Designing a minibinder against a Burkholderiales phage protein

The target is a phage protein from Burkholderiales, or possibly one domain of it: MDIKTYLSEKRGRVSGLARAIGAFQSDVSAWKKGSRPVPVHFMAAIEFASGKQVTRREMRPDDWHLIWPEIADGEAGPAPGCLAEGASNC

The starting design is a helical minibinder of 90 residues: SARRLAREVRNMFRRGRSLLRSYRRFYARHLAAERPGASPEAIEAEVSSTDFEGLSLHELRAAVRESKRFGDRAVLAELEREVERLLAAR

A model of the two together, with the target as the first chain:
């Protein structure tokens, strides 16, 4: 489902998502209203925190495959070009 | 030689981490501008809770490209060029 629907579906999802991904609650509220776009650097975290109810493919239908090529391969391992030392989500 | 290859791998990670820190610094300034009443400590706490080090080079490139809509275009254009150079070197 799209992120606006997800955030509106149940009470407390704005505050819950903000805590889960490390964003300001006011920024998550802006995403819900559509007044500001979701930053790319939160999109993978949103997918994980939502239990894949909101996916990176749904958030960026035109170019998700350019940003996350590992999803295009399906069950591929960590994303190519991961910069993080010790990062678990790579 | 294995020694030279290892040194080049370390250099690539060091350069990538430097780019992530530059993007993090940009994002902290952006949050401060959006929230003029927030203390520097509150901004840093929020930025610290975000897992910037888990971002891939492809994610960072996309994030920088999209930030040009509202950020300092000269700073972000230079950051984009640096990310592109590192991607090309892989």
């Amino acid at each position: 489902m799209d992120i606006k629907t997800y955030l509106s579906e149940k009470r407390g999802r704005v505050s819950g998502l903000a805590r889960a991904i490390g964003a300001f609650q006011s920024d998550v509220s802006a995403w819900k209203k559509g007044s500001r776009p979701v930053p790319v650097h939160f999109m993978a975290a949103i997918e994980f925190a939502s239990g894949k109810q909101v996916t990176r493919r749904e958030m960026r239908p035109d170019d998700w495959h350019l940003i996350w090529p590992e999803i295009a391969d399906g069950e591929a391992g960590p994303a190519p070009g991961c910069l993080a030392e010790g990062a678990s989500n790579c | 030689s294995a020694r030279r290859l290892a040194r080049e791998v370390r250099n690539m990670f060091r350069r990538g981490r430097s780019l992530l820190r530059s993007y993090r610094r940009f994002y902290a300034r952006h949050l401060a501008a959006e929230r003029p009443g927030a203390s520097p400590e509150a901004i840093e706490a929020e930025v610290s809770s975000t897992d910037f080090e888990g971002l891939s080079l492809h994610e960072l490139r996309a994030a920088v490209r999209e930030s040009k809509r509202f950020g300092d275009r000269a700073v972000l254009a230079e950051l984009e060029r640096e990310v592109e150079r590192l991607l090309a070197a892989r």

The site on the target includes exposed backbone from Gly22 to Phe24, the rings of Phe24, His41 and Phe42, a nonpolar patch formed by Val40, Ile67 and Trp68, and the charged Arg36 and Arg60. All structures here are modeled, so every effect on binding is a prediction rather than a measurement. Each variant makes one mutation in the parent sequence, meaning the best binder so far.

1. Problem: Rank leucine 60 to alanine against the parent sequence: which binds the target more strongly? Solution: The parent is predicted to bind far more strongly. Binder Leu60, in helix 3, has no steady contact with the target, yet the alanine variant cannot be placed reliably on the site. The leucine may support the binder's own fold, a job for which alanine would be too small.

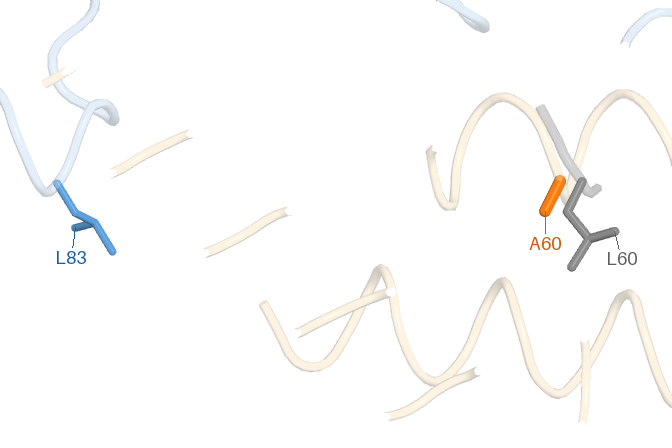
Leucine 60 to alanine near target Leu83, with the old side chain in gray, the new one in orange and the target in blue. These views use one predicted model apiece and draw its polar contacts as dashes; the text follows the consensus of the predictions, so the two can differ.

2. Problem: How would you describe the impact of leucine 55 to isoleucine on binding? Solution: Strongly negative, the prediction says. Binder Leu55 sits in a loop and rests against target His41, whereas isoleucine leaves the binding arrangement uncertain. The two are equal in size, so isoleucine's branching next to the backbone may be what suits this loop poorly.

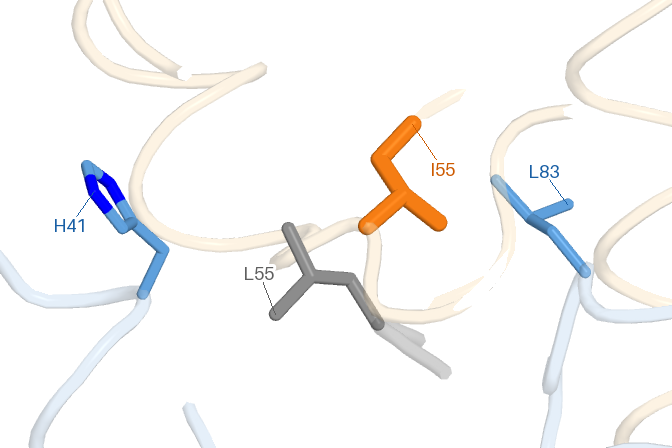
Leucine 55 to isoleucine, overlaid on the parent's pose, with target His41 and Leu83.

3. Problem: Does glutamate 46 to glutamine reduce binding to the target? Solution: No, it increases predicted binding, and the mutation is carried forward. From helix 2, either side chain lies against target Ala23 and Phe24 and hydrogen bonds to their backbone, although the binder shifts position. The contacts alone do not explain the gain. A neutral amide, able to both donate and accept hydrogen bonds, may suit this backbone better than a charged group.

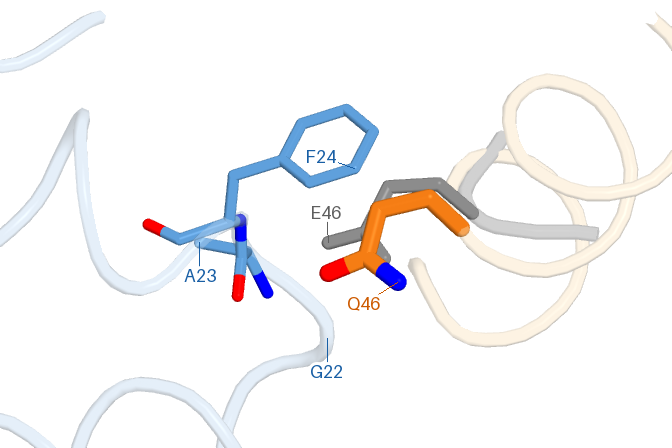
Glutamate 46 to glutamine beside target Gly22, Ala23 and Phe24.

4. Problem: Which binds more strongly, the leucine 31 to tryptophan variant or the parent sequence? Solution: The parent, as modeled. Binder Leu31, in helix 1, touches target Phe24. Tryptophan keeps that contact and adds a hydrogen bond to target Asp27, so the loss has no obvious source in the contacts. Accommodating the larger ring may cost more than the bond returns.

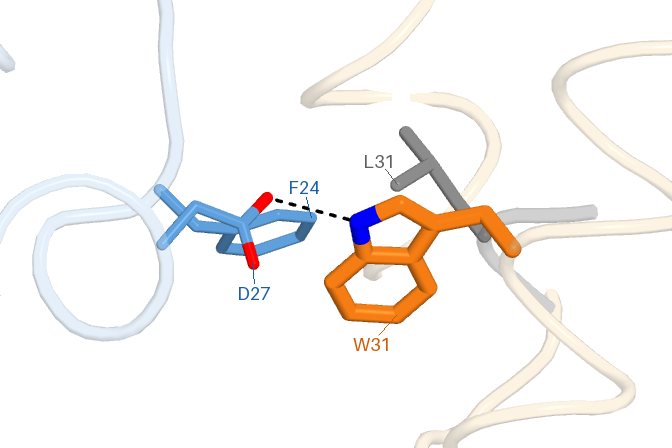
Leucine 31 to tryptophan with target Phe24 and Asp27.

5. Problem: What is the impact of glutamine 46 to threonine on binding? Solution: Most likely negative, with a large predicted loss. Binder Gln46 reaches from helix 2 to the backbone of target Ala23 and Phe24, but with threonine no dependable complex emerges. Threonine is also polar, yet it is probably too short to span the gap that glutamate and glutamine both cross.

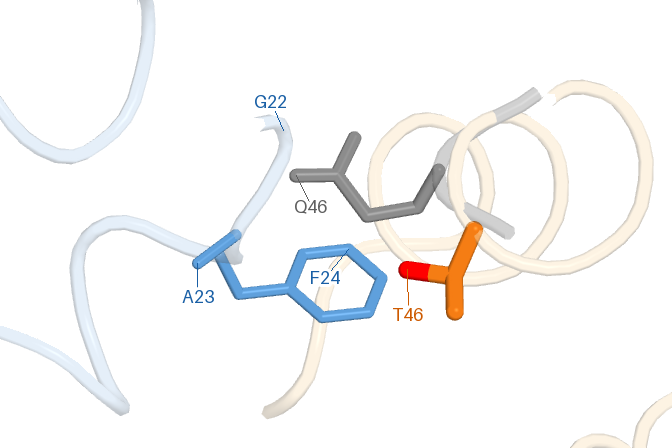
Glutamine 46 to threonine, overlaid on the parent's pose, with target Gly22, Ala23 and Phe24.

6. Problem: Does glutamate 59 to glutamine reduce binding? Solution: Yes, it is predicted to. Binder Glu59, in helix 3, lies against target Ile67 and Trp68 and hydrogen bonds to the latter. Glutamine keeps the packing but loses that bond, and binder Thr50 also loses its bond to target Gly22. The carboxylate is plausibly the better acceptor for the tryptophan.

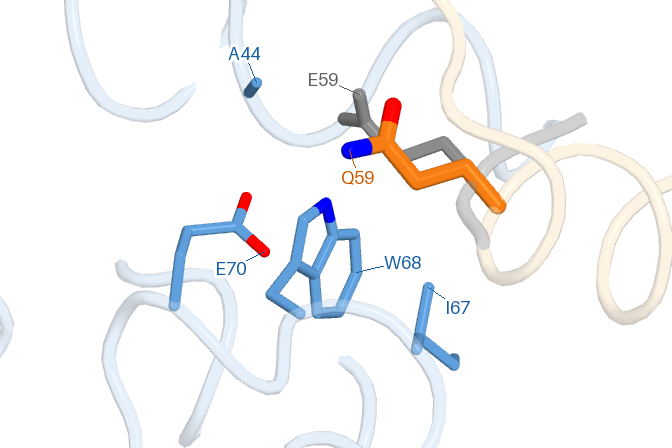
Glutamate 59 to glutamine among target Ala44, Ile67, Trp68 and Glu70.

7. Problem: Rank phenylalanine 13 to serine against the parent sequence: which binds more strongly? Solution: The parent, by a wide computed margin. Binder Phe13, in helix 1, has no consistent target contact at this stage, yet the serine variant finds no convincing position on the target. A small polar residue may remove packing that holds the binder in shape.

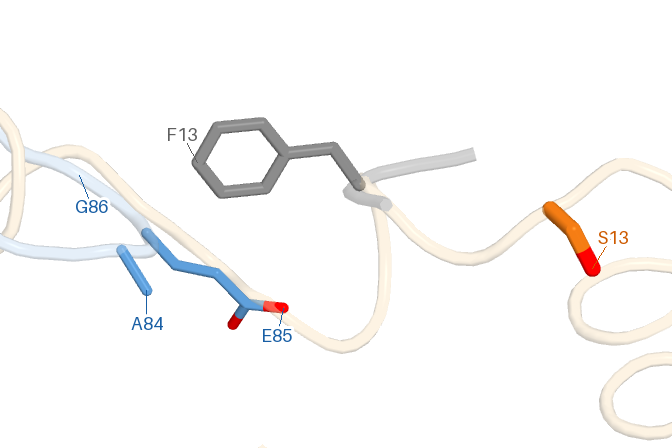
Phenylalanine 13 to serine, overlaid on the parent's pose, with target Ala84, Glu85 and Gly86.

8. Problem: How would you describe the effect of glutamate 66 to isoleucine? Solution: It is expected to be sharply negative. Binder Glu66, in helix 3, touches target Val40 and forms a salt bridge with target Arg60. With isoleucine, the complex can no longer be modeled with confidence. A nonpolar side chain cannot pair with arginine, which suggests that the salt bridge matters.

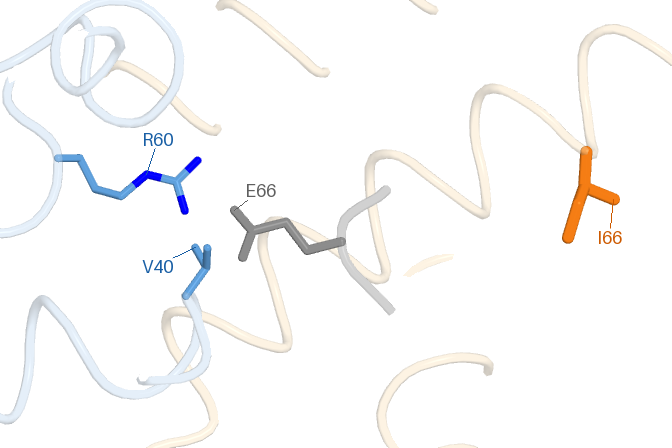
Glutamate 66 to isoleucine, overlaid on the parent's pose, with target Val40 and Arg60.

9. Problem: Does tyrosine 27 to arginine reduce binding to the target? Solution: Yes, predicted binding falls steeply. Binder Tyr27, in helix 1, leans on target His41, while the arginine variant has no reliable docking position. A flexible, charged chain seems a poor substitute for a broad ring against this histidine.

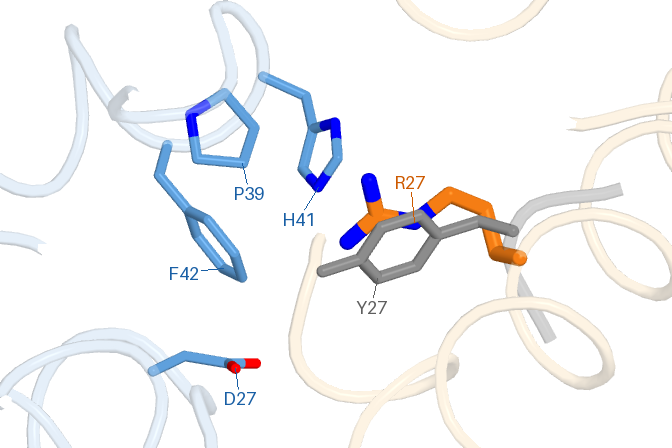
Tyrosine 27 to arginine, overlaid on the parent's pose, with target Asp27, Pro39, His41 and Phe42.

10. Problem: Set glutamate 59 to tyrosine against the parent sequence: which binds more strongly? Solution: The parent is computed to be much stronger. Binder Glu59 fits against target Ile67 and bonds to target Trp68, but tyrosine leaves the binder's placement in doubt. Since glutamine also falls short, this helix 3 position probably favors the carboxylate, and a bulky ring may add crowding.

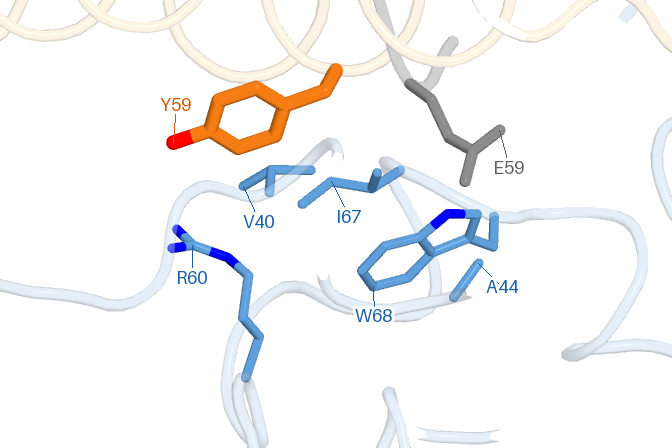
Glutamate 59 to tyrosine among target Val40, Ala44, Arg60, Ile67 and Trp68.

11. Problem: How would you describe the impact of alanine 38 to glutamate on binding? Solution: Positive, according to the prediction, and this variant becomes the parent sequence. Binder Ala38, in a loop, makes no lasting contact with the target, whereas glutamate reaches target Phe24. The longer side chain may help cover that ring, since even a charged residue has methylene groups available for packing.

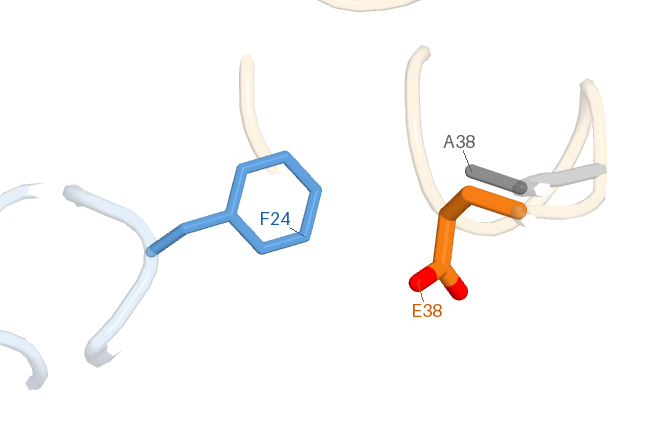
Alanine 38 to glutamate with target Phe24.

12. Problem: Does alanine 63 to valine reduce binding? Solution: Yes, it greatly reduces modeled binding. Binder Ala63, in helix 3, only grazes target Val40 and His41, while valine presses against both. Binder Gln46 gains a bond to the backbone of target Phe24, but binder Tyr23 loses its packing and hydrogen bond with target His41, and binder Arg35 loses its bond to target Ser26. The added bulk appears to act as a wedge.

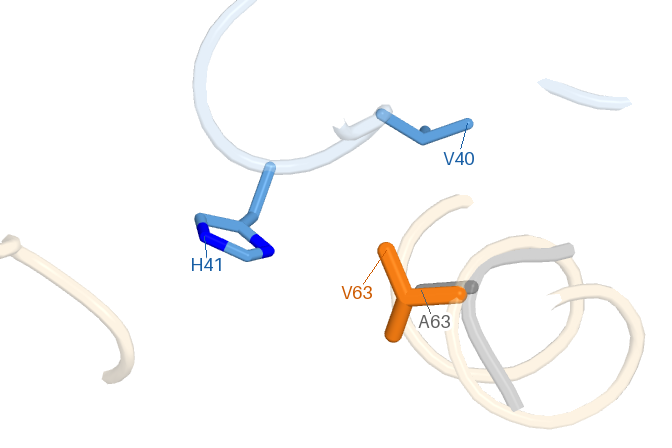
Alanine 63 to valine, with the parent overlaid on the variant's pose, beside target Val40 and His41.

13. Problem: Rank phenylalanine 70 to tyrosine against the parent sequence: which binds more strongly? Solution: The variant appears stronger in the prediction, so the mutation is kept. Binder Phe70, in helix 3, just brushes target Pro37. Tyrosine has no steady target contact, and binder Glu59 stops touching target Ile67. These contacts do not account for the gain, though a hydroxyl might suit a position exposed to water.

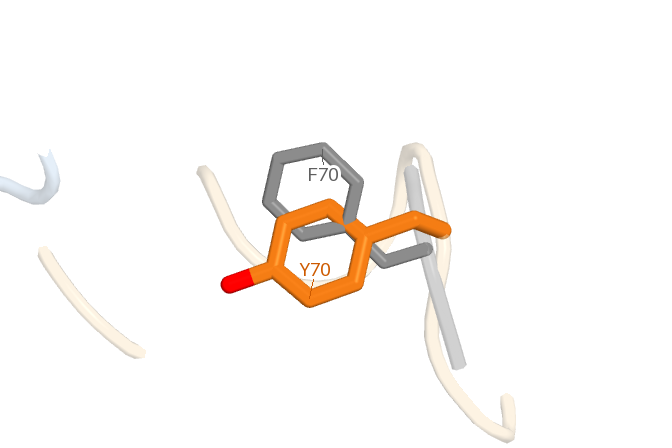
Phenylalanine 70 to tyrosine, with the parent overlaid on the variant's pose and no target residue close enough to draw.

14. Problem: What is the impact of glutamate 34 to glutamine on binding? Solution: Negligible, as computed, and the parent sequence stays. Binder Glu34, in helix 1, forms a salt bridge with target Arg36 but sits near the like charge of target Asp27. Glutamine hydrogen bonds to the same arginine without that repulsion, so the loss and the relief may cancel.

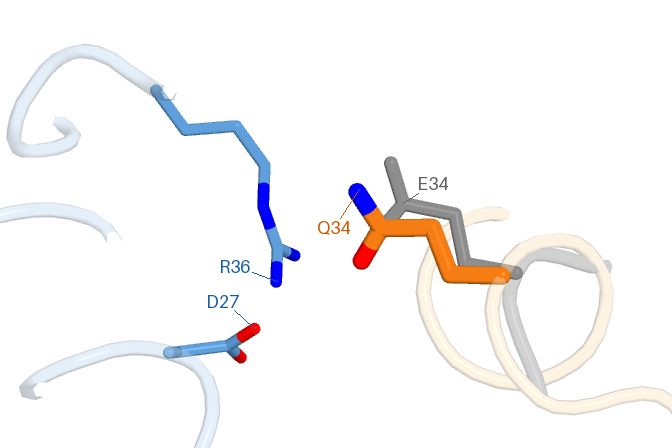
Glutamate 34 to glutamine with target Asp27 and Arg36.

15. Problem: Does serine 18 to arginine reduce binding to the target? Solution: No, predicted binding holds about level, and the mutation is not adopted. Neither residue at this helix 1 position engages the target consistently, which probably explains why the added size and charge matter so little.

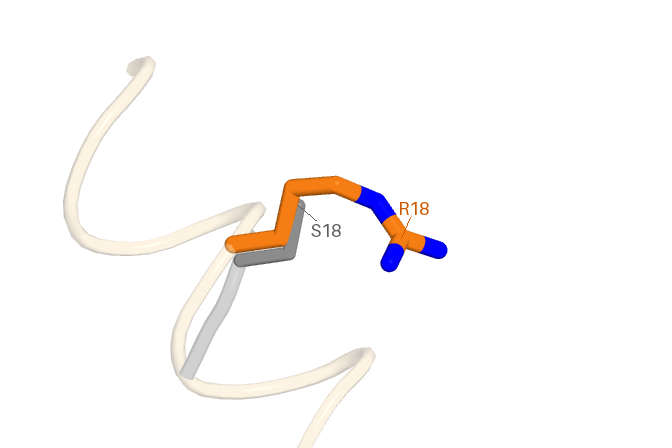
Serine 18 to arginine, with no target residue near enough to show.

16. Problem: Which binds more strongly, the threonine 50 to valine variant or the parent sequence? Solution: The parent is expected to bind more strongly. Binder Thr50, in a loop, touches target Phe42 and hydrogen bonds to the backbone of target Gly22. Valine, similar in shape but lacking the hydroxyl, keeps only the packing. The binder shifts, its Ser49 bonds to Gly22 instead, and its Arg35 moves clear of the like charge on target Arg36, but these changes apparently do not compensate.

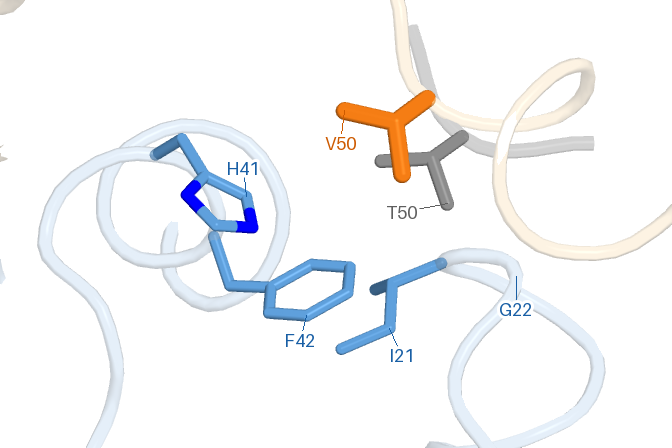
Threonine 50 to valine among target Ile21, Gly22, His41 and Phe42.

17. Problem: How would you describe the impact of tyrosine 27 to valine on binding? Solution: Negative, going by the prediction. Binder Tyr27 rests against target His41, which valine scarcely reaches from helix 1. Elsewhere, binder Gln46 gains a bond to the backbone of target Ala23, and binder Ala63 settles against target Val40. Together with the arginine variant, this suggests that the position needs the reach and flat face of a ring.

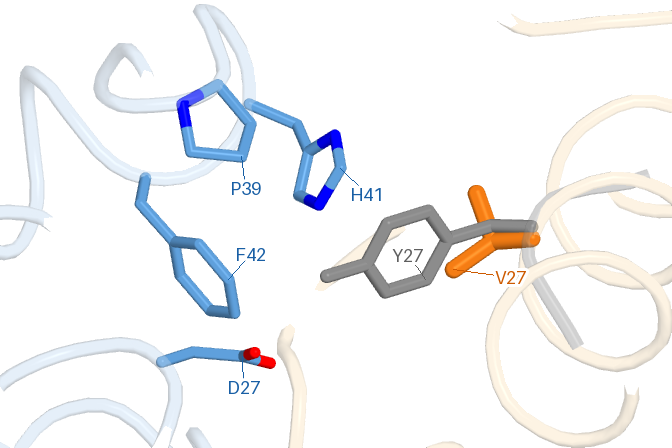
Tyrosine 27 to valine with target Asp27, Pro39, His41 and Phe42.

The best design overall combines glutamate 46 to glutamine, alanine 38 to glutamate and phenylalanine 70 to tyrosine. It is predicted to bind far better than the starting design, and its interface is modeled with confidence.

Its sequence is: SARRLAREVRNMFRRGRSLLRSYRRFYARHLAAERPGESPEAIEAQVSSTDFEGLSLHELRAAVRESKRYGDRAVLAELEREVERLLAAR

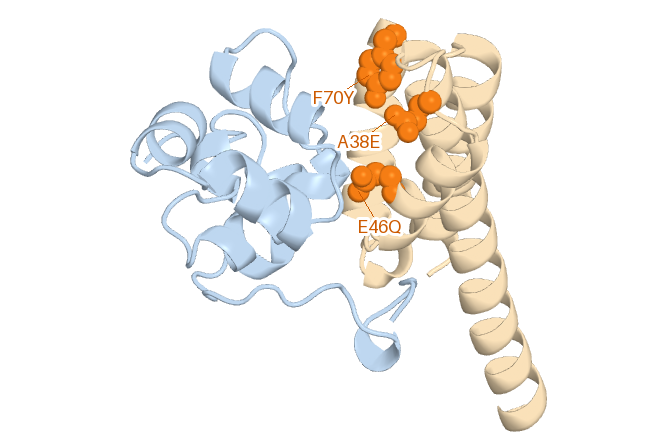
The final complex, with the target in pale blue, the binder in pale orange and the side chains that differ from the start as orange spheres.

What does this target want from a binder? The predictions favor close cover of two target rings. His41 is surrounded by binder Tyr23, Tyr27, Phe52 and Leu55, with a hydrogen bond from Tyr23, while Phe24 meets binder Leu31, Arg35, Ile43 and Gln46. Binder Glu38 touches Phe24 when introduced, though that contact does not persist in the final model. Binder His58 and Ala62 add packing around target Ile67, and binder Phe13 ends up against target Leu83.

The favored polar groups depend on their partners. Binder Gln46 and Thr50 offer a long neutral amide and a hydroxyl to the target backbone, both at Gly22 in the final model. Carboxylates are preferred at binder positions 59 and 66, facing target Trp68 and Arg60, whereas binder position 34 accepts either glutamate or glutamine. Tyrosine is preferred at binder position 70 despite having no steady partner.

Within the binder, the predictions argue against extra bulk at positions 31, 59 and 63, against branching next to the backbone at 46 and 55, and against giving up the ring at 27. They also favor keeping the large nonpolar Phe13 and Leu60, which may hold the fold that presents the interface.